# A nanobody against a hemerythrin-like protein

The target is a hemerythrin-like domain-containing protein from Xanthomonadales, possibly a single domain of it.

Target sequence: MGFFDRLFGKKESQPAPVATHHAGTPRGISYDPTLIERLKGDHEDLVALYQRIGTLLEAGQFGDIRSELVNFKTRFEAHILTENVRFYVYLEQNLPDAHDMELMRDFRREMNTIARGVVDFVKKYQFAAFDATVREQFVNDYGAVGALLAQRIEREESNLYPLYQSA

Starting nanobody (VHH): QLQLVESGGGLVQPGGSLRLSCEASGFTVSTSAVGWYRQAPGKQRELVAFILPFGITIYADSVKGRFTISRDNAKNTVYLQMNSLRPEDTAIYYCAAYPGGSPDGRLYWGKGTPVTVSS

A model of the two together, with the target as the first chain:
Amino acid sequence: MGFFDRLFGKKESQPAPVATHHAGTPRGISYDPTLIERLKGDHEDLVALYQRIGTLLEAGQFGDIRSELVNFKTRFEAHILTENVRFYVYLEQNLPDAHDMELMRDFRREMNTIARGVVDFVKKYQFAAFDATVREQFVNDYGAVGALLAQRIEREESNLYPLYQSA
Amino acid sequence: QLQLVESGGGLVQPGGSLRLSCEASGFTVSTSAVGWYRQAPGKQRELVAFILPFGITIYADSVKGRFTISRDNAKNTVYLQMNSLRPEDTAIYYCAAYPGGSPDGRLYWGKGTPVTVSS
């Protein structure tokens, strides 16, 4: 729950009155009891897409890898957007403990680095011809991305997402 | 403090089998990409097999059907079962990993275990 209420608000009930303006719209984002389940579902979808790319690689279906890389990037970016506009906004407004706030901000900074890595990975290979050299490079980069994703998902679900609670 | 310790190399006849082990410390193999590379004398180091998070394994074409990579999460160890060995498999075998959660993205290397396939 937010703090603002000042003017402005007395929200609760409002009354007519008091007015509103662009910057005077509701100041906080409300708790969404479905958000964590949705974010965990996104993780399952991302893992499934990651696994499918590996299957295509082992089958030598390199043309299909390019389209799945773009699909993976799109779903990853959508997931990050949901975290930024729903999860982190709520936590910035509602976490009372400075230690938990620092933890949340560390997670957010790490995600920015991971996001750049994912975008760069997709850009590097989405138009690539998969000869033997490029295939070896891809396996290494794909493995590194997988390790980042796996550790991040484990830490989010174990340590970060539990901070998201109703007041 | 991150360490990879290989074992299980040795001398074996063509057609024989060996199992290599790579015990990891300082990180968890289940959330990491861990694999085996090999380097024969006078040649460049090449990928042999990789076991990745989410149940994915990748093999070099030259070893498909003969080598199997696997992971024991309780022992934090990755194995390479090498069957139907050929003289061309003679090399030093190195365990390598991208540890989960490492921000530097570096591939970490073991010291290697020699494998010789000879009659």

The site lies mainly on two helical stretches of the target, Val47 to Glu58 and Val139 to Glu154. The second is rich in glycine and alanine, which leave its backbone relatively exposed. Numbering is sequential along each chain and follows no antibody scheme.

None of these binders has been made or assayed, so all structures and outcomes are computed. Each round mutates the working design, meaning the best binder so far.

## CDR3 and CDR1 near target Gln151

Round 1 makes Gly100His in CDR3, where the glycine only grazes target Ala147 and Gln151. Benchmarked against the working design, the variant ranks far lower for predicted binding. It has no reliable placement on the target. Histidine may be too bulky here, or the loop may need glycine's backbone freedom.

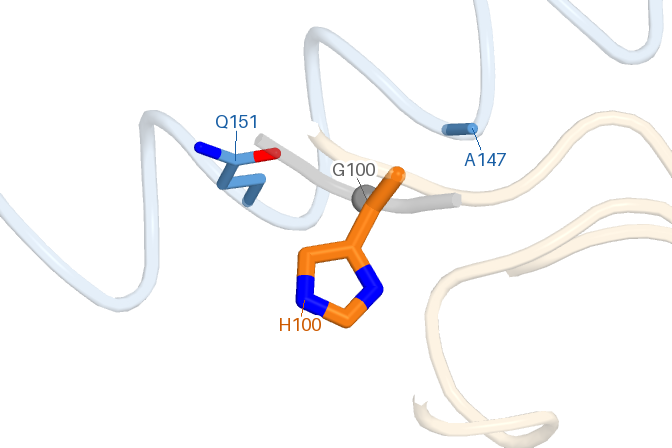
Gly100His beside target Ala147 and Gln151, with the old side chain gray, the new one orange and target residues blue. These views use one predicted model apiece and draw its polar contacts as dashes; a bond that most other predictions lack is treated as absent in the text.

Round 2 makes Thr31Ser in CDR1. The threonine rests on target Ala150 and hydrogen-bonds to Gln151. The variant is dropped, as it is predicted to bind worse. Serine merely brushes target Ala147 and Ala150, and the hydrogen bond is gone. Threonine's methyl group probably supplies packing and helps orient the hydroxyl.

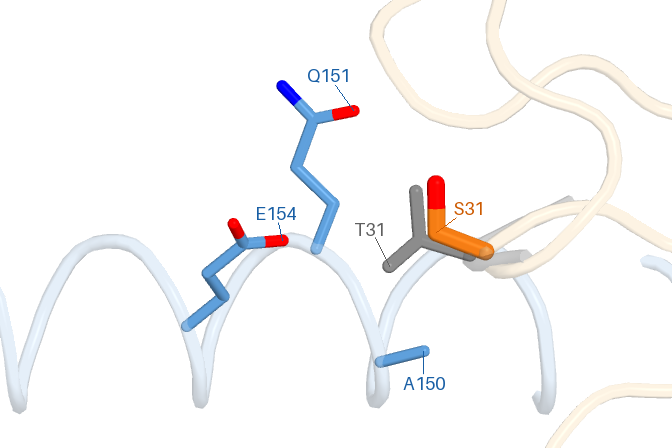
Thr31Ser with target Ala150, Gln151 and Glu154.

## CDR2 and neighboring loops across the helices

Round 3 combines Pro53Tyr + Phe54Trp + Ile56Asp in CDR2. The proline sits on target Gly146 and Ala150. The phenylalanine contacts target Val47, Tyr50, Gln51, Leu149 and Ala150, with a backbone hydrogen bond to Gln51, and the isoleucine meets target Tyr50, Gln51 and Tyr142. This mutant is expected to bind far less avidly than the working design. No credible complex emerges. Larger rings and a charge may disrupt a largely nonpolar patch, but their effects cannot be separated.

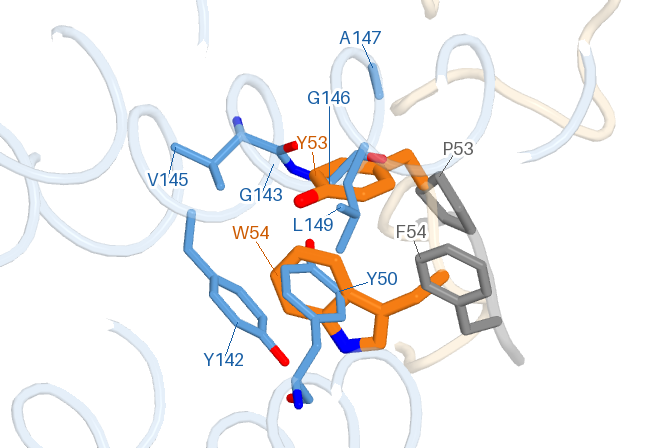
Phe54Trp and Pro53Tyr, laid onto the earlier design's pose, near target Tyr50, Tyr142, Gly146 and Leu149.

Round 4 combines Thr31Gly + Ala33Met + Ile58Phe. The threonine contacts target Ala150 and Gln151, the alanine target Gly143, and the isoleucine target Leu57, Val139 and Tyr142. The binder bearing these mutations is modelled to engage far less tightly than the working design. Its position is unresolved. Lost threonine contacts and crowding by the larger residues are both plausible causes.

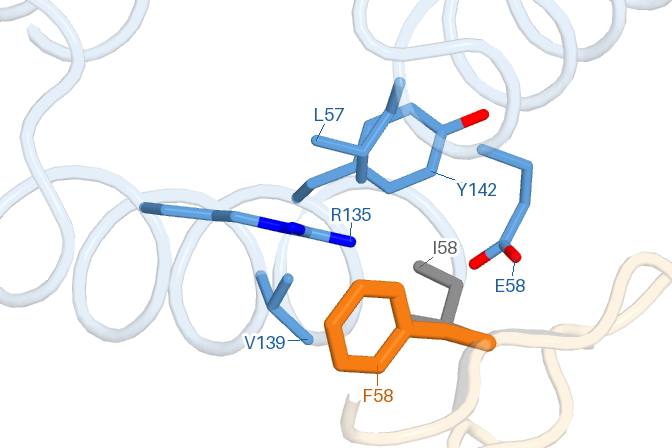
Ile58Phe, laid onto the earlier design's pose, near target Leu57, Glu58, Val139 and Tyr142.

Round 5 makes Ile56Val, shortening the side chain that lies against target Tyr50, Gln51 and Tyr142. Compared with the working design, the variant ranks higher for predicted binding and is carried forward. Valine keeps the same partners, while binder Phe54 loses target Leu149 and binder Ile58 loses target Tyr142. These contacts do not explain the gain.

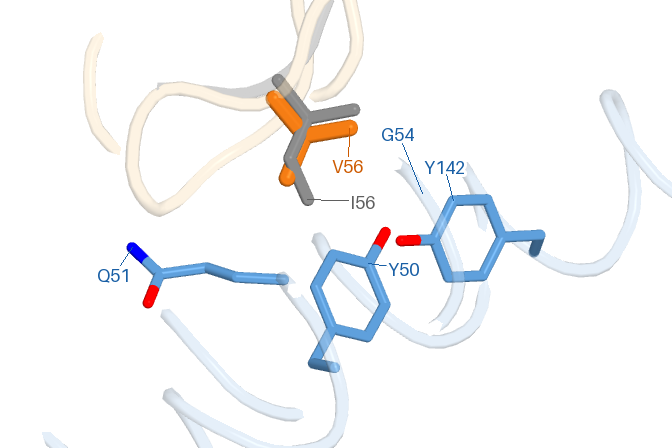
Ile56Val among target Tyr50, Gln51, Gly54 and Tyr142.

Round 6 makes Leu52Phe in CDR2, where leucine covers target Tyr142 and Gly143. The prediction is no real gain or loss, so leucine stays. The ring covers the same residues. Binder Val56 gains target Gly54 and binder Tyr98 gains target Gly143, but binder Phe50 loses target Val139, so the changes may cancel.

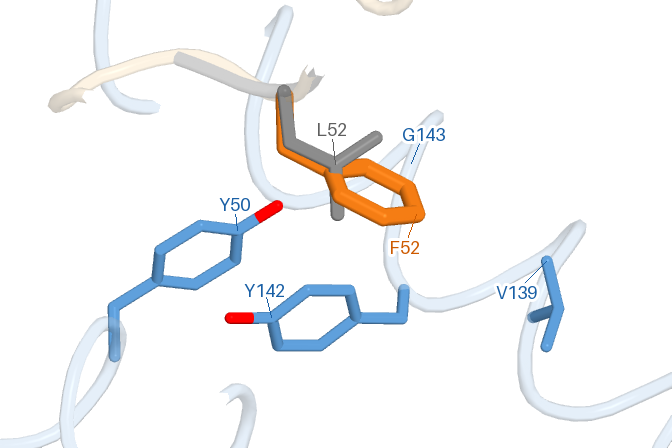
Leu52Phe near target Tyr50, Val139, Tyr142 and Gly143, with the old binder laid onto the new pose.

Round 7 combines Leu52Ile + Phe54Leu + Tyr98Lys. The leucine touches target Tyr142 and Gly143, the phenylalanine target Val47, Tyr50, Gln51 and Ala150, and the CDR3 tyrosine target Asn140 and Ala144. The mutant is predicted to bind far less avidly than the working design. It finds no dependable binding mode. Removing aromatic surface may be responsible, though no single mutation can be blamed.

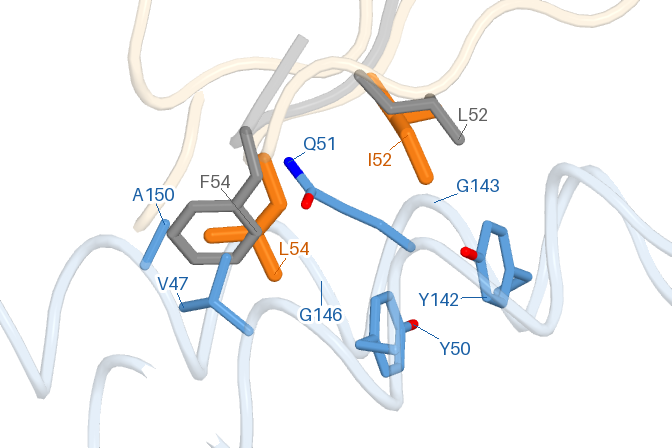
Phe54Leu and Leu52Ile with target Val47, Tyr50, Tyr142 and Gly143.

Round 8 combines Ala33Ser + Leu52Phe + Ser102Asp. The alanine sits on target Gly143, the leucine on target Tyr142 and Gly143, and the CDR3 serine just reaches target Leu148. This binder is computed to engage far more tightly than the working design, and all three mutations are carried forward.

Binder Ser33 adds a hydrogen bond to the backbone of target Gly143, binder Phe52 keeps leucine's partners, and binder Asp102 makes no lasting contact. Binder Tyr98 now bonds to the backbone of target Asn140 and touches Gly143. Binder Val56 gains target Gly54, while binder Leu47 loses target Val139. Since Leu52Phe alone is neutral, the gain probably needs at least one of its companions. A small hydroxyl suits exposed helix backbone, but the serine is never tested alone.

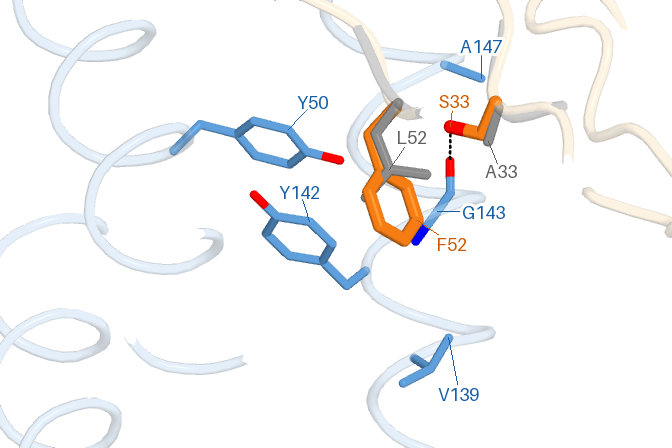
Leu52Phe and Ala33Ser near target Tyr50, Tyr142, Gly143 and Ala147, with the old binder laid onto the new pose.

Round 9 makes Val56Ile, restoring the longer side chain where valine contacts target Tyr50, Gln51, Gly54 and Tyr142. Set against the working design, the variant ranks about equally for predicted binding, and valine stays. Isoleucine touches only target Gln51 and Gly54. Valine's earlier advantage seems to depend on the surrounding residues.

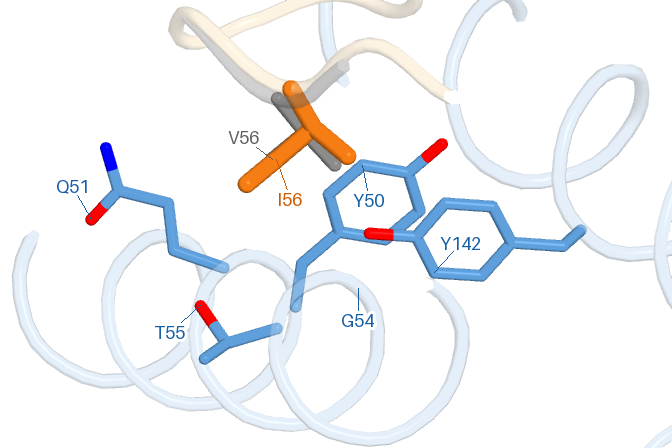
Val56Ile with target Tyr50, Gln51, Gly54 and Tyr142.

Round 10 combines Thr31Asn + Pro53Val + Ile58Arg. The threonine contacts target Ala150 and Gln151, the proline target Gly146 and Ala150, and the isoleucine target Leu57, Glu58 and Val139. The variant is dropped, with far worse predicted binding.

The asparagine bonds to target Glu154 instead. Valine and arginine retain their predecessors' partners, and arginine adds a hydrogen bond to the backbone of target Leu57. However, the binder shifts, and its Val56 leaves target Tyr50 and Tyr142. The new polar contacts apparently fail to repay the disturbed fit.

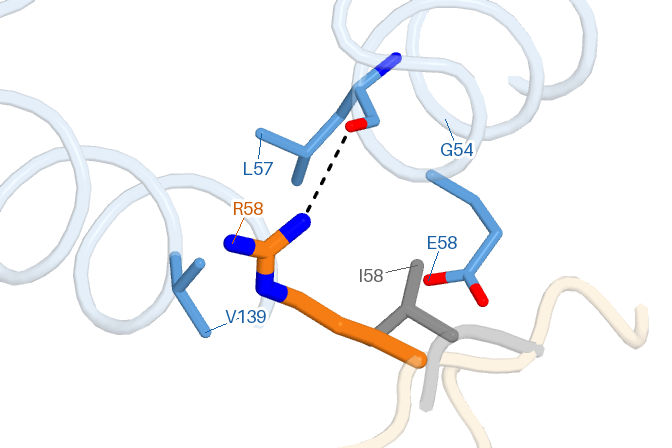
Ile58Arg with target Gly54, Leu57, Glu58 and Val139.

## The surface around target Gly146 and Ala147

Round 11 makes Gly100Val, where glycine skims target Ala147, Leu148 and Gln151. The mutant is expected to bind far less avidly than the working design. Valine makes only glancing contact with target Ala147 and Gln151. Together with the histidine result, this suggests that the loop needs glycine's small size or unusual backbone angles.

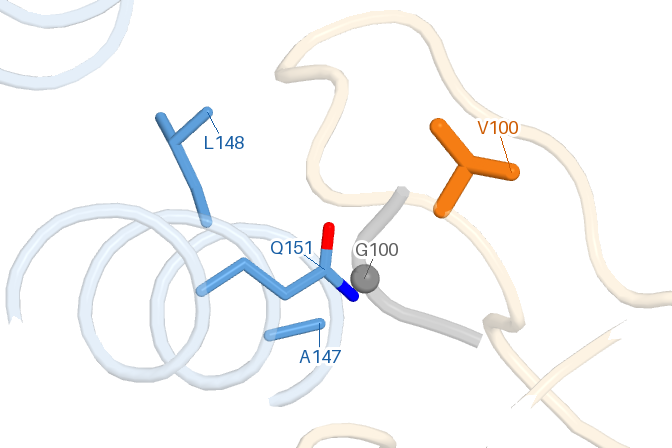
Gly100Val with target Ala147, Leu148 and Gln151.

Round 12 makes Pro53Ile, replacing the ring that sits on target Gly146 and Ala150. The binder bearing it is predicted to engage far less tightly than the working design. It cannot be placed with confidence. Proline restricts its own backbone and may hold CDR2 in a shape that fits the helix.

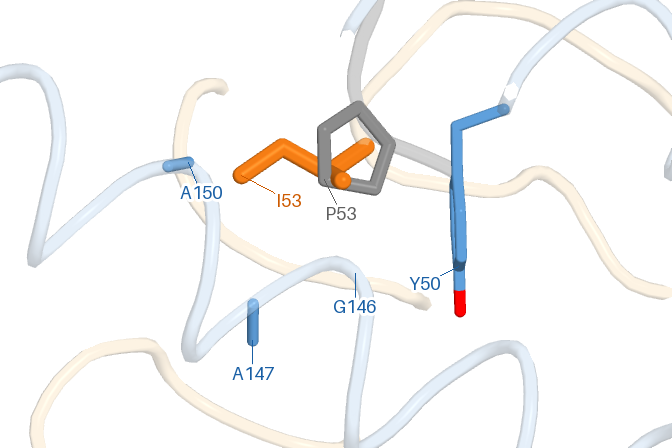
Pro53Ile with target Tyr50, Gly146, Ala147 and Ala150.

Round 13 makes Ser32Arg in CDR1, where serine lightly touches target Ala147. Benchmarked against the working design, the variant ranks far lower for computed binding. Arginine adds no contact. Binder Thr31 and Pro53 both lose target Ala150, and binder Tyr37 loses its hydrogen bond to target Asn140. Accommodating the long side chain probably loosens the surrounding interface.

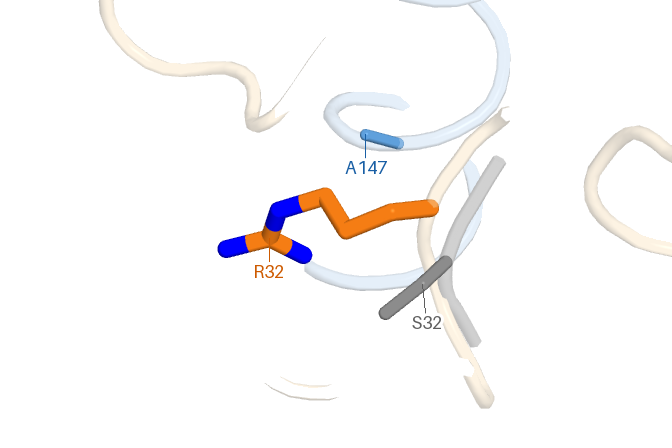
Ser32Arg beside target Ala147.

## CDR2 along the target's Val47 to Glu58 helix

Round 14 makes Phe54Ile. The ring spans target Val47, Tyr50, Gln51 and Ala150, and the residue's backbone bonds to target Gln51. The variant is discarded, since it is modelled to bind far worse. No convincing arrangement with the target remains. Hydrophobicity alone seems insufficient, perhaps because isoleucine lacks the reach to bridge both helices.

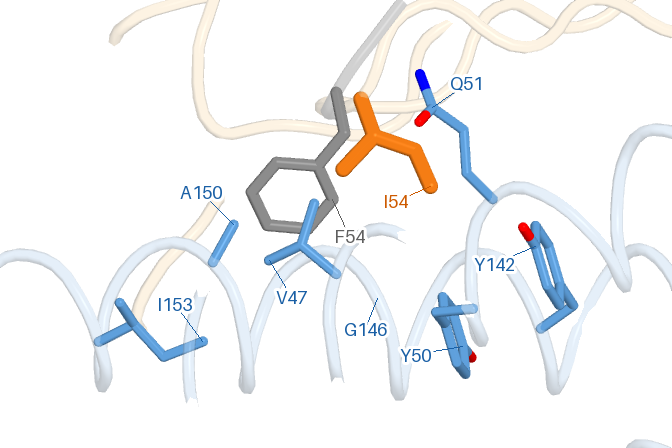
Phe54Ile among target Val47, Tyr50, Gln51 and Ala150.

Round 15 makes Ile58Asp, where isoleucine leans on target Leu57, Glu58 and Val139. The mutant is predicted to bind far less avidly than the working design. The binder docks differently, with the aspartate forming a salt bridge to target Arg86, outside the site. A carboxylate probably suits neither the original nonpolar partners nor the like charge of target Glu58.

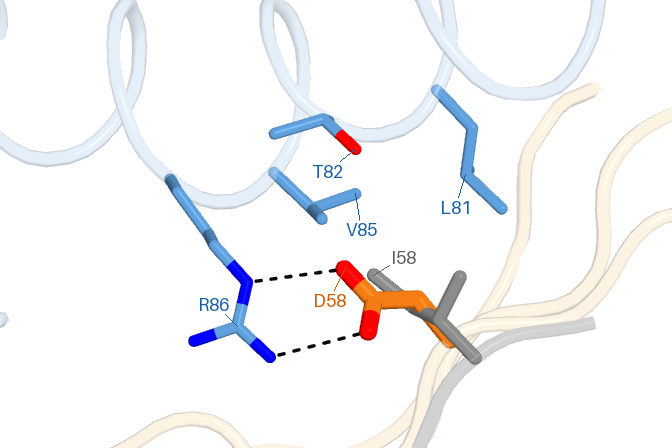
Ile58Asp near target Leu81, Thr82, Val85 and Arg86, with the old binder laid onto the new pose.

## The flank of CDR3

Round 16 makes Leu107Lys, at a leucine with no persistent target contact. The binder bearing it is computed to engage more tightly than the working design, and the mutation is carried forward. Lysine hydrogen-bonds to target Asn140, and binder Tyr98 gains a hydrogen bond to that side chain too. A long, flexible residue with a polar tip likely extends the network around this amide, which leucine cannot join.

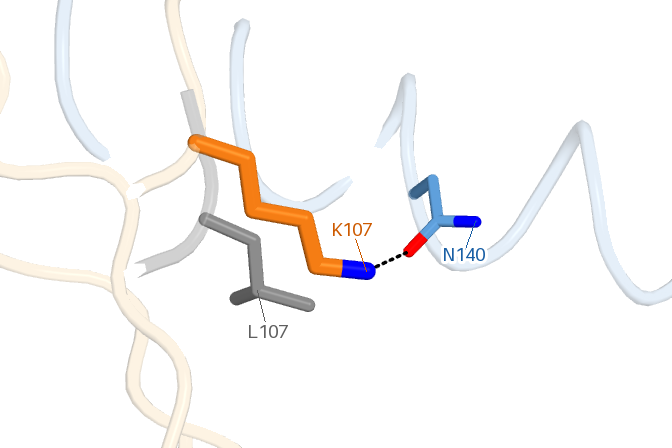
Leu107Lys beside target Asn140.

## The tip of CDR2

Round 17 makes Phe54Ser, removing the ring that contacts target Val47, Tyr50, Gln51 and Ala150. Against the working design, the variant ranks far lower for predicted binding. It yields no trustworthy complex. As with isoleucine, the likely cause is the loss of a broad surface between the helices.

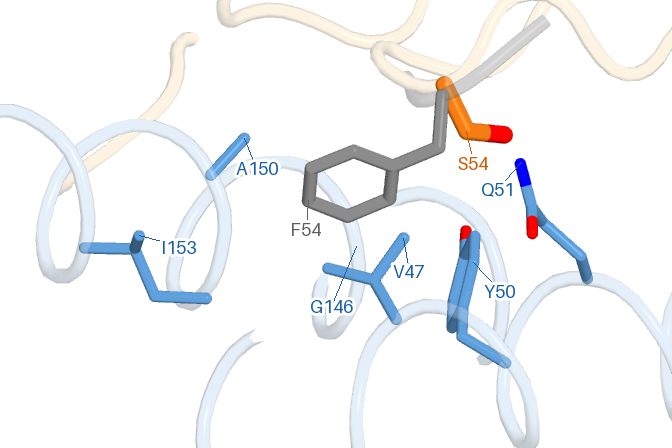
Phe54Ser, laid onto the earlier design's pose, near target Val47, Tyr50, Gln51 and Ala150.

Round 18 makes Pro53Ile in the binder that now carries Lys107. The proline still rests on target Gly146 and Ala150. The variant is dropped, with far worse binding expected. Isoleucine keeps both partners and binder Phe52 gains target Val139. However, binder Thr31 loses its packing against target Ala150 and Gln151, and binder Val56 loses target Tyr142. This again suggests that proline helps position its neighbors.

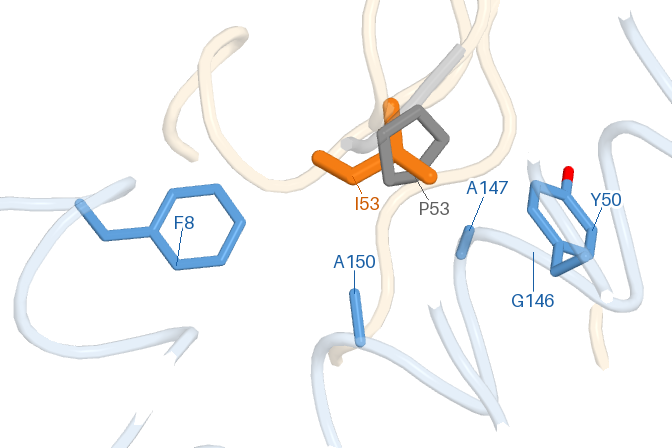
Pro53Ile with target Phe8, Tyr50, Gly146, Ala147 and Ala150.

## The whole interface

The best design comes from round 16 and carries Ala33Ser + Leu52Phe + Ile56Val + Ser102Asp + Leu107Lys. Its predicted binding is far better than that of the start, and its interface is modelled with confidence.

Final nanobody: QLQLVESGGGLVQPGGSLRLSCEASGFTVSTSSVGWYRQAPGKQRELVAFIFPFGVTIYADSVKGRFTISRDNAKNTVYLQMNSLRPEDTAIYYCAAYPGGDPDGRKYWGKGTPVTVSS

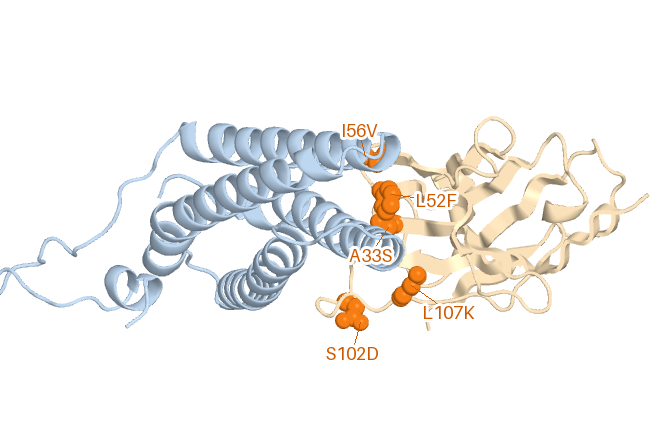
The final complex, with the target pale blue, the binder pale orange and side chains that differ from the start as orange spheres.

The predictions favor a closely fitted, nonpolar CDR2. The binder does best with Pro53 against the small residues of one helix, Phe54 bridging both helices, and Ile58 on target Leu57 and Val139. Binder position 52 accepts leucine or phenylalanine, and at position 56 valine matches or beats isoleucine.

Around that core, the favored design has binder Thr31 on target Ala150 and Gln151, and a small hydrogen-bonding binder Ser33 at the backbone of target Gly143. Binder Tyr37, Tyr98 and Lys107 offer polar tips to target Asn140. Binder Tyr59 and Lys64, never varied, meet target Glu58 through a backbone hydrogen bond and a salt bridge, respectively.

The predictions argue against replacing the binder's Pro53 or Phe54, trimming its Thr31, or putting a charge at its position 58. They also disfavor added bulk at binder Ser32 and Gly100, where faint contact with the target does not mean there is room to grow.